# Side-chain replacements in a minibinder against a HicA family toxin

The target is a type II toxin-antitoxin system HicA family toxin from Planctomycetia.

Target sequence: MASKTTNRLLRGLLLSLGFKKQAVVDNNYRVFRHAESDCVAILPDNRDDHPARQADIAGLRDYLHQTGHLSEEEFDTYLRDGILPAA

Starting binder sequence: NKKITKEEIEEYFNFFKLQIVKIKFFTKELIKDPKKNAKLKIFDILFSLKKLISAIYELLKKLKKSFQ

In silico complex, binder last:
């Protein structure tokens, strides 16, 4: 990755895919739920400008792929170029 | 690549913590609303457990190589 992926970028991706922000659980984790599929993504509720941890990025990548929300190639393009996937 | 740093170890542990949080969350959801999307909740639990186990294995392999 040429630039550091921030938590804002990951949250922006989930919102663009139709996930909606829900409550914080277990102190510091933000729940995002996709209403139509009922899929849930959980991310650390860190400051927007802080780098996302590599393990969190990799986990989300795989989850979105396996649940059919975003291909691994589309995820990588988003992180690299900041381009949101087409609807 | 062959020698793991303390920052890398911390990243693995933060990933473990996230997976545990997910397992707890989805287990609570399965118990609270078992008649809807149970298969998805079970998938979510198993996905997180598989990721946890795989990451533990990956860390152990990297630690072993750091001792060569």
């Amino acid at each position: 990755m040429a630039s550091k992926t921030t938590n804002r970028l990951l949250r922006g991706l989930l919102l663009s895919l139709g996930f909606k922000k829900q409550a914080v659980v277990d102190n510091n984790y933000r729940v995002f739920r996709h209403a139509e599929s009922d899929c849930v993504a959980i991310l650390p509720d860190n400051r927007d400008d802080h780098p996302a941890r590599q393990a969190d990025i990799a986990g989300l990548r795989d989850y979105l792929h396996q649940t059919g929300h975003l291909s691994e190639e589309e995820f990588d393009t988003y992180l690299r170029d900041g381009i949101l996937p087409a609807a | 690549n062959k020698k793991i740093t303390k920052e890398e170890i911390e990243e693995y542990f933060n990933f473990f913590k996230l997976q545990i949080v997910k397992i707890k969350f989805f287990t609570k959801e399965l118990i609270k609303d078992p008649k809807k999307n149970a298969k998805l909740k079970i998938f979510d639990i198993l996905f997180s457990l598989k990721k946890l186990i795989s990451a533990i294995y990956e860390l152990l392999k990297k630690l072993k190589k750091s001792f060569q």

All structures and binding effects described here are computed predictions, not experimental findings.

Variant 1. The starting design is the first incumbent, and adding p.Lys17Leu and p.Glu29Asp to its first helix appears, in the model, to impair binding severely. Binder Lys17 lies against target Tyr29, which the shorter leucine only grazes. Binder Asp29 keeps the salt bridge that glutamate makes with target Arg33, so the visible loss is at position 17, although either replacement may contribute.

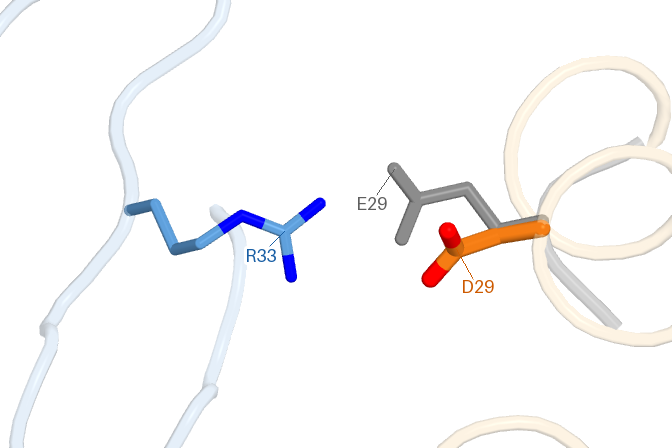
Binder p.Glu29Asp beside target Arg33, with the old side chain gray, the new one orange and target residues blue. The close-ups each come from a single predicted structure, whose polar contacts are dashed; the text counts only contacts that most of the models share.

Variant 2. The predicted effect of p.Phe26Tyr and p.Asp44Glu on binding is strongly detrimental. Binder Phe26 rests on target Val40, whereas tyrosine only skims Val40 and Tyr63. In the second helix, the longer Glu44 still contacts target Tyr63 but loses aspartate's hydrogen bond to it. Binder Lys22 and Leu40 also lose their packing, suggesting that the added bulk unsettles both helices.

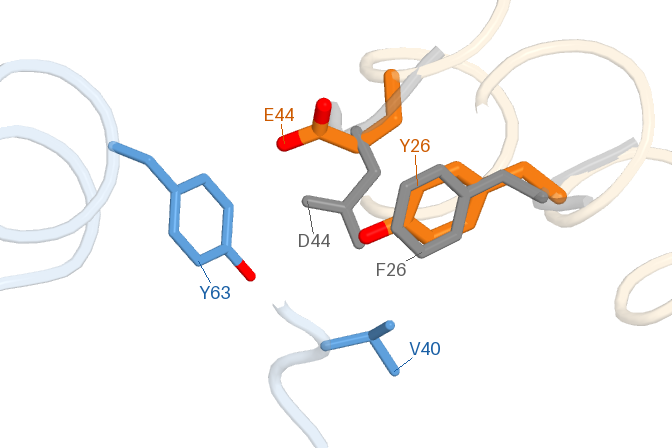
Binder p.Asp44Glu and p.Phe26Tyr with target Val40 and Tyr63.

Variant 3. With p.Phe25Tyr and p.Lys41Gln, the binder's modelled engagement with the target likely fades. Binder Tyr25 covers the same nonpolar strand residues as phenylalanine, target Val25, Val31, Val40 and Ile42, and adds a hydrogen bond to target Arg33. Binder position 41 has no lasting contact before or after. The contacts do not explain the decline.

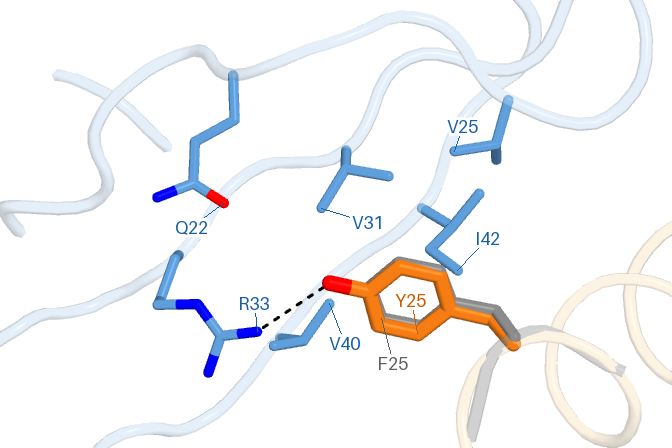
Binder p.Phe25Tyr with target Gln22, Val25, Val31, Arg33, Val40 and Ile42.

Variant 4. With p.Phe15Lys and p.Lys17Tyr, the computed association with the target seems to deteriorate. Both first-helix positions keep their partners, target Ala55 and Tyr29 respectively, but binder Leu18 loses contact with target Ile42. Lysine may cover the small, nonpolar Ala55 less well than an aromatic ring does, though the two replacements cannot be separated.

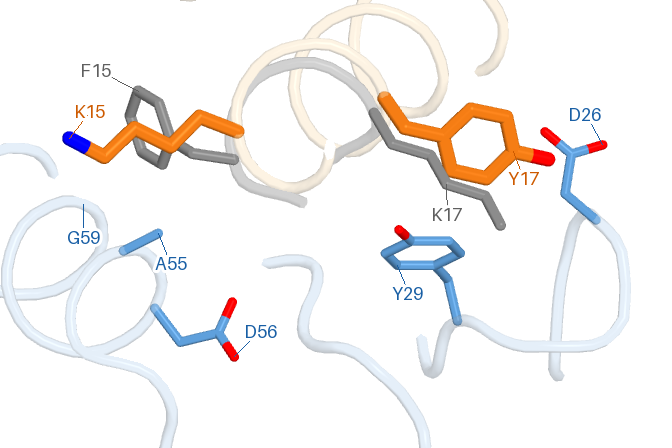
Binder p.Lys17Tyr and p.Phe15Lys with target Asp26, Tyr29, Ala55, Asp56 and Gly59.

Variant 5. Predicted binding after p.Lys24Glu and p.Asp44Glu is far worse than that of the incumbent. The model cannot place this binder reliably, so its new contacts are unknown. In the incumbent, binder Lys24 forms a salt bridge with target Asp26, and binder Asp44 hydrogen-bonds to target Tyr63. The charge reversal could turn the first interaction into repulsion, while the longer side chain may disrupt the second, as in variant 2.

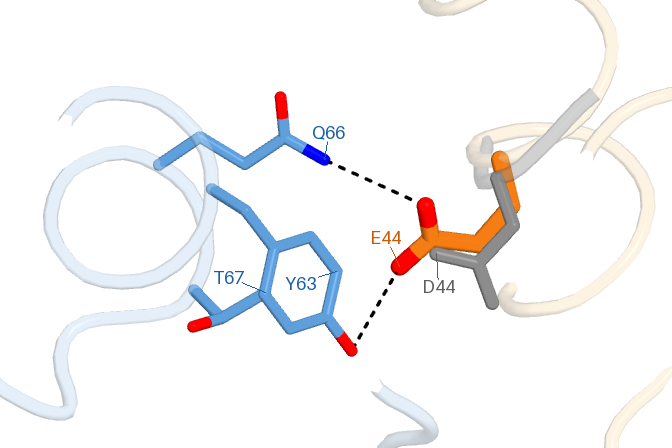
Binder p.Asp44Glu with target Tyr63, Gln66 and Thr67.

Variant 6. The pair p.Leu18Glu and p.Lys51Arg appears to have little effect on predicted binding, and the incumbent stays. Binder Leu18 contacts target Tyr29 and Ile42. Glutamate keeps Tyr29, exchanges Ile42 for Pro44 and forms a salt bridge with target Arg53, but comes close to the like-charged target Asp56. Binder Arg51 trades lysine's salt bridge with target Asp62 for a hydrogen bond to the backbone of target Ala55. Gains and losses plausibly cancel.

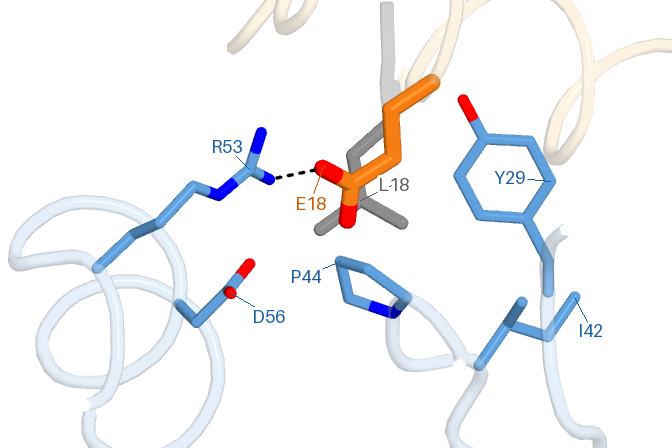
Binder p.Leu18Glu with target Tyr29, Ile42, Pro44, Arg53 and Asp56.

Variant 7. The modelled effect of p.Leu40Ile and p.Phe43Leu, both in the second helix, is highly unfavorable. Binder Leu40 sits against target Asp38 and Cys39, while isoleucine only brushes Ser37 and Asp38. Binder Leu43 loses the ring's light contact with target Tyr63, Gln66 and Thr67, and neighboring Asp44 loses its hydrogen bond and packing with Tyr63. Shape seems to matter here, since both side chains remain hydrophobic.

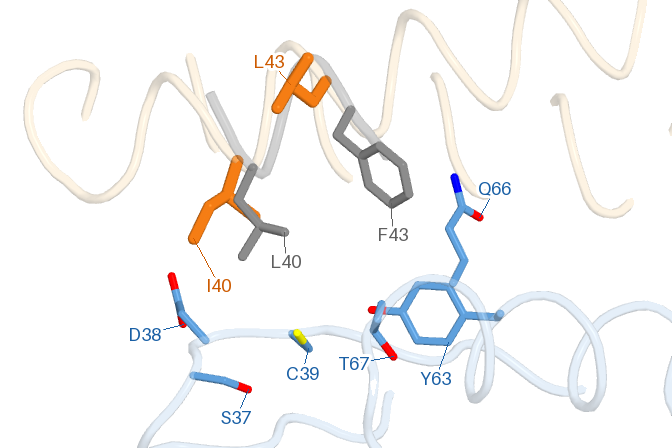
Binder p.Leu40Ile and p.Phe43Leu with target Ser37, Asp38, Cys39, Tyr63, Gln66 and Thr67.

Variant 8. Engagement of the p.Leu18Ile and p.Phe43Glu variant with the target is predicted to weaken. Binder Ile18 retains target Tyr29 but not Ile42, and binder Glu43 makes no persistent contact. Binder Asp44 and Phe47 both lose hold of target Tyr63. Together with variant 7, this suggests that the ring at position 43 helps seat the second helix despite its own light contact.

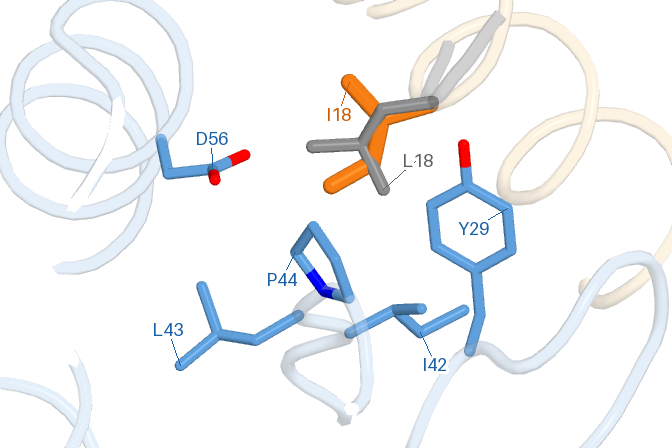
Binder p.Leu18Ile with target Tyr29, Ile42, Leu43, Pro44 and Asp56.

Variant 9. With p.Phe26Ile and p.Asn37Gly, the modelled association seems to hold, and the incumbent is retained. Binder Ile26 still rests on target Val40, so a nonpolar side chain may suffice there. In the binder's loop, Gly37 gives up asparagine's hydrogen bond and packing with target Asp38. New hydrogen bonds from binder Glu11 and Lys22 to the backbone of target Gln54 and Val40, respectively, may compensate.

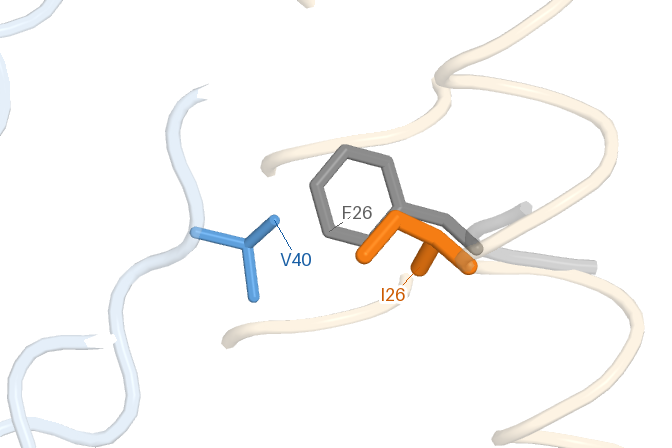
Binder p.Phe26Ile with target Val40.

Variant 10. Computed binding after p.Asn14Asp and p.Leu63Ile is better than that of the incumbent, and both replacements are carried forward. Binder Asn14 lies against target Arg53, while Asp14 only lightly contacts Arg53 and Tyr29. Binder position 63 stays clear of the target. Binder Glu11 gains contact with Arg53, and binder Lys41 hydrogen-bonds to the backbone of target Asp38. A negative charge near Arg53 is a plausible benefit, but its contribution is not isolated.

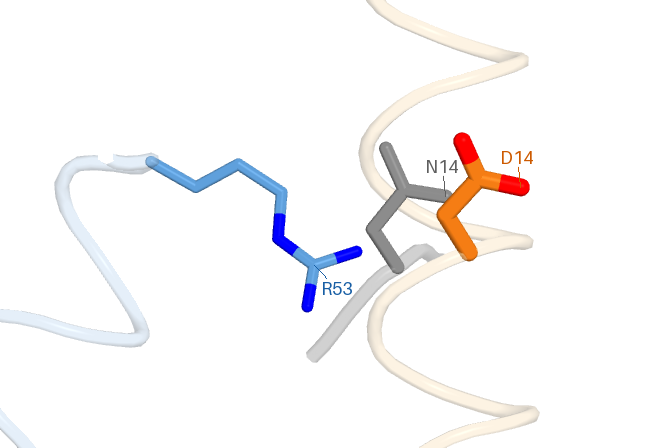
Binder p.Asn14Asp beside target Arg53.

Variant 11. Adding p.Lys22Asp and p.Lys41Arg appears to leave predicted binding about the same, and neither is kept. Binder Asp22 retains little of lysine's contact with target Ile42. Binder Arg41 reproduces what lysine does in the new incumbent: a salt bridge and backbone hydrogen bond with target Asp38, close to the like-charged target Arg33. The long side chain at position 22 therefore seems dispensable.

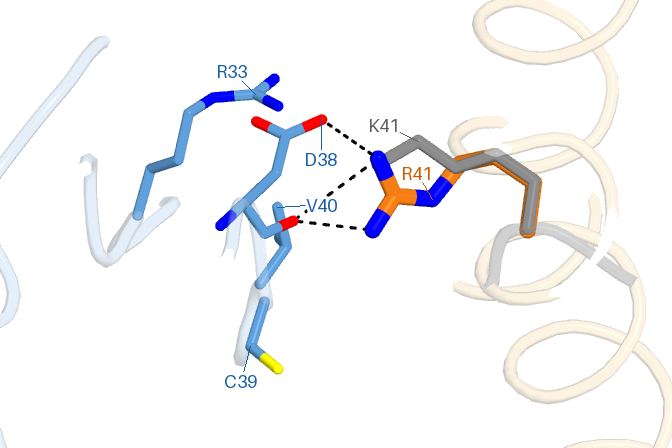
Binder p.Lys41Arg with target Arg33, Asp38, Cys39 and Val40.

Variant 12. The expected effect of p.Leu18Lys and p.Asp44Asn on binding is severely detrimental. No dependable bound arrangement emerges. Binder Lys18 would bring a positive charge to the patch at target Tyr29 and Ile42, near target Arg53, where glutamate is tolerated in variant 6. Binder Asn44 removes the charge from the group that hydrogen-bonds to target Tyr63. Either could be responsible.

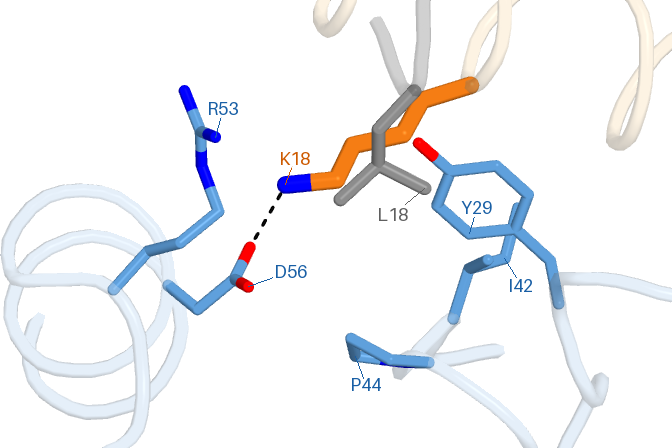
Binder p.Leu18Lys with target Tyr29, Ile42, Pro44, Arg53 and Asp56.

Variant 13. With p.Phe15Tyr and p.Leu40His, modelled engagement with the target likely declines. Binder Tyr15 keeps target Ala55 but loses phenylalanine's contact with Asp56. Binder His40 preserves the packing against target Asp38 and Cys39 and adds a hydrogen bond to the Asp38 backbone. That gain may be outweighed along the first helix, where binder Glu11 and Leu18 lose target Arg53 and Ile42, respectively.

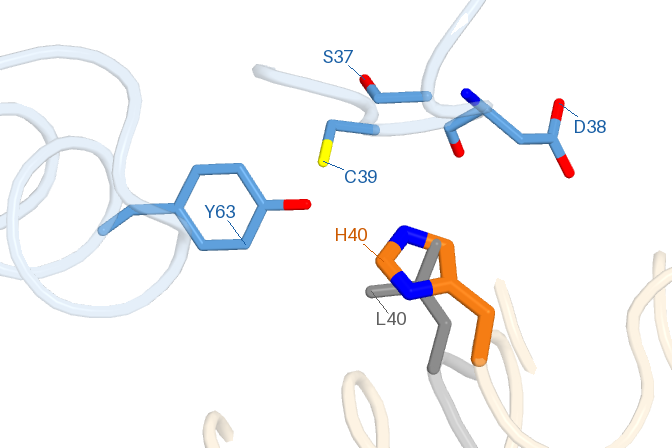
Binder p.Leu40His with target Ser37, Asp38, Cys39 and Tyr63.

Variant 14. With p.Lys24Glu and p.Asp44Leu, the predicted association seems to deteriorate sharply. Binder Glu24 loses lysine's marginal contact with target Asp26. Binder Leu44 lies against target Tyr63 but cannot hydrogen-bond through its side chain, and binder Lys41 loses its bond to the backbone of target Asp38. Every variant lacking Asp44 so far fares much worse, which suggests a specific need for aspartate, although each carries a second replacement.

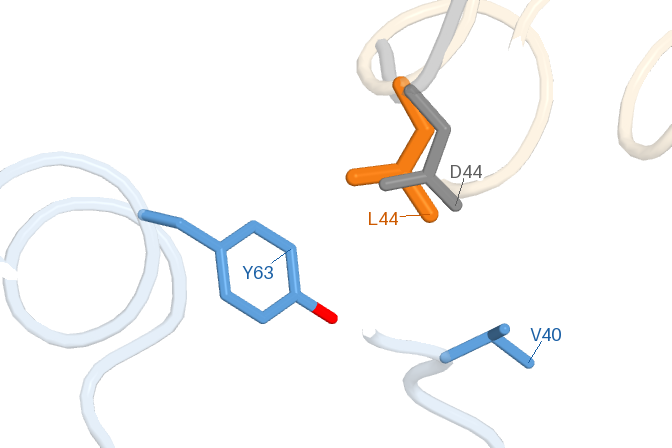
Binder p.Asp44Leu with target Val40 and Tyr63.

Variant 15. Predicted binding after p.Lys22Ala and p.Tyr57Glu exceeds that of the incumbent, and this variant takes its place. Binder Ala22 has only slight contact with target Ile42, and binder position 57, in the second helix, has no stable contact in either form. Binder Phe26 now reaches Ile42, Val21 meets target Val25, and Lys17 forms a salt bridge with target Asp26. Meanwhile, binder Phe25 loses target Val40 and Lys51 loses its salt bridge with target Asp62. A small residue at position 22 may let the first helix settle, but Glu57 could also contribute.

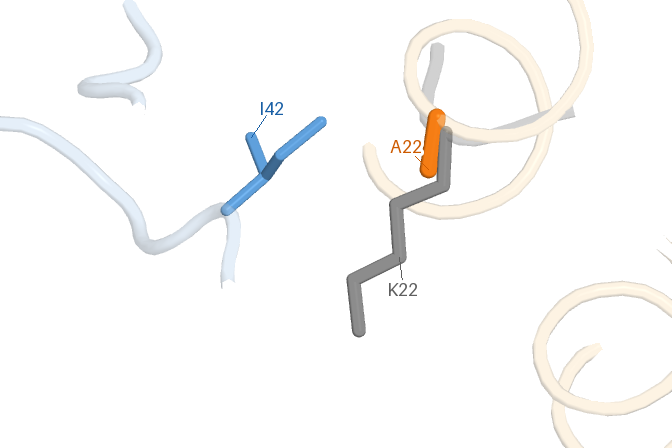
Binder p.Lys22Ala beside target Ile42.

Variant 16. The combination of p.Glu29Asp and p.Phe43Tyr appears to impair modelled binding. Binder Asp29 again preserves the salt bridge with target Arg33. Binder Phe43 contacts target Tyr63 and Gln66 in the incumbent, whereas tyrosine keeps only Tyr63. The hydroxyl may fit poorly against this target helix, but Asp29 also accompanies the decline in variant 1 and could carry a cost that its contacts do not show.

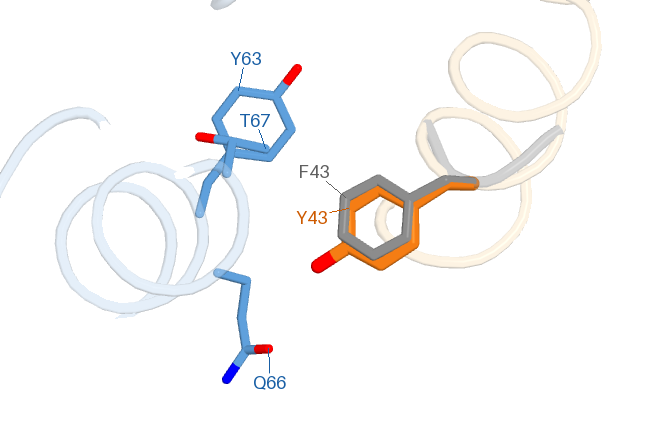
Binder p.Phe43Tyr with target Tyr63, Gln66 and Thr67.

Variant 17. The computed effect of p.Phe15Arg and p.Asn37Ile on binding is strongly adverse. Binder Phe15 spans target Arg53, Ala55 and Asp56, while arginine keeps only Ala55. Binder Ile37 loses the hydrogen bond to target Asp38 and scarcely reaches it. Because glycine at position 37 is tolerated in variant 9, loss of the ring at position 15 is the likelier cause, though a branched side chain could also strain the loop.

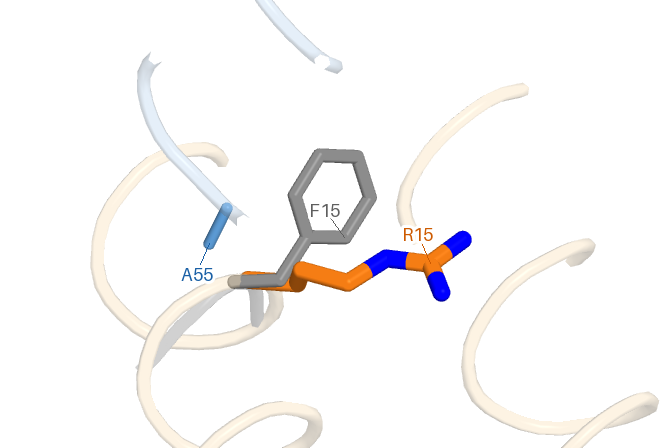
Binder p.Phe15Arg beside target Ala55, with the old binder superimposed on the new pose.

Variant 18. With p.Asp14Tyr and p.Leu18Tyr, predicted engagement with the target likely falls steeply. In the incumbent, binder Asp14 hydrogen-bonds to target Tyr29 and forms a salt bridge with Arg53. Tyrosine gives up both, instead lying across target Arg53, Ala55 and Asp56 and hydrogen-bonding to Asp56. Binder Tyr18 keeps target Tyr29, Ile42 and Pro44 and adds a bond to the Ile42 backbone. Binder Phe15 loses Arg53 and Ala55, suggesting that the new rings crowd it out.

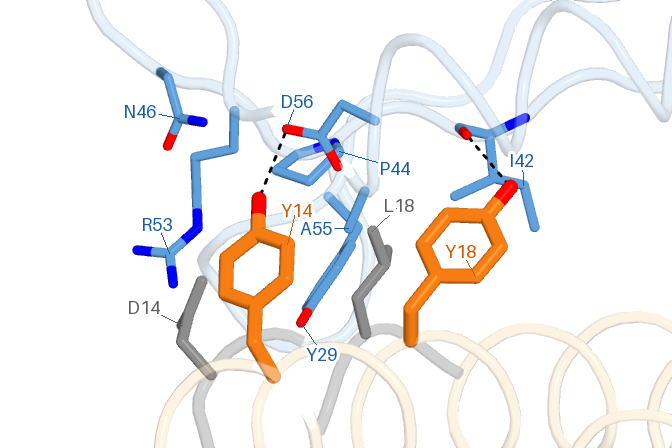
Binder p.Leu18Tyr and p.Asp14Tyr with target Tyr29, Ile42, Pro44, Asn46, Arg53, Ala55 and Asp56.

The best design overall is variant 15, which carries p.Asn14Asp, p.Lys22Ala, p.Tyr57Glu and p.Leu63Ile. It is predicted to bind far better than the starting design, and its interface is modelled with confidence.

Final binder sequence: NKKITKEEIEEYFDFFKLQIVAIKFFTKELIKDPKKNAKLKIFDILFSLKKLISAIEELLKKIKKSFQ

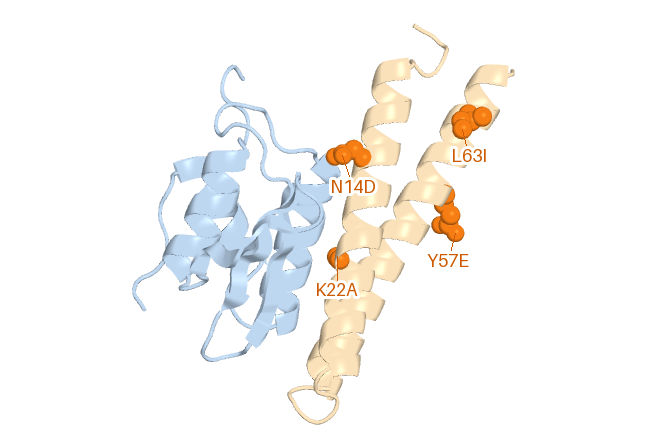
The final complex, with the target pale blue, the binder pale orange and side chains that differ from the start shown as orange spheres.

The predictions favor a first helix that covers the target's strands with nonpolar side chains. Binder Leu18, Val21, Phe25 and Phe26 together cover target Val25, Tyr29, Val31, Val40, Ile42 and Pro44, while binder Phe15 covers target Arg53, Ala55 and Asp56. Position 22 can be small, position 26 tolerates isoleucine, and position 18 tolerates glutamate in the one pairing tested. Complementary charges border this surface: binder Asp14 with target Arg53, Lys17 with Asp26, and Glu29 with Arg33.

On the second helix, the predictions favor Leu40 against target Asp38 and Cys39, and Phe43, Asp44 and Phe47 around target Tyr63, with the aspartate supplying a hydrogen bond. They disfavor replacing Asp44, exchanging the binder's interface phenylalanines for tyrosine or charged residues, shortening Glu29, and placing lysine or a bulky ring at position 18. An added hydrogen bond often fails to improve a variant. Because all replacements are tested in pairs, these preferences remain inferences, best supported where several variants agree, as at binder positions 15, 43 and 44.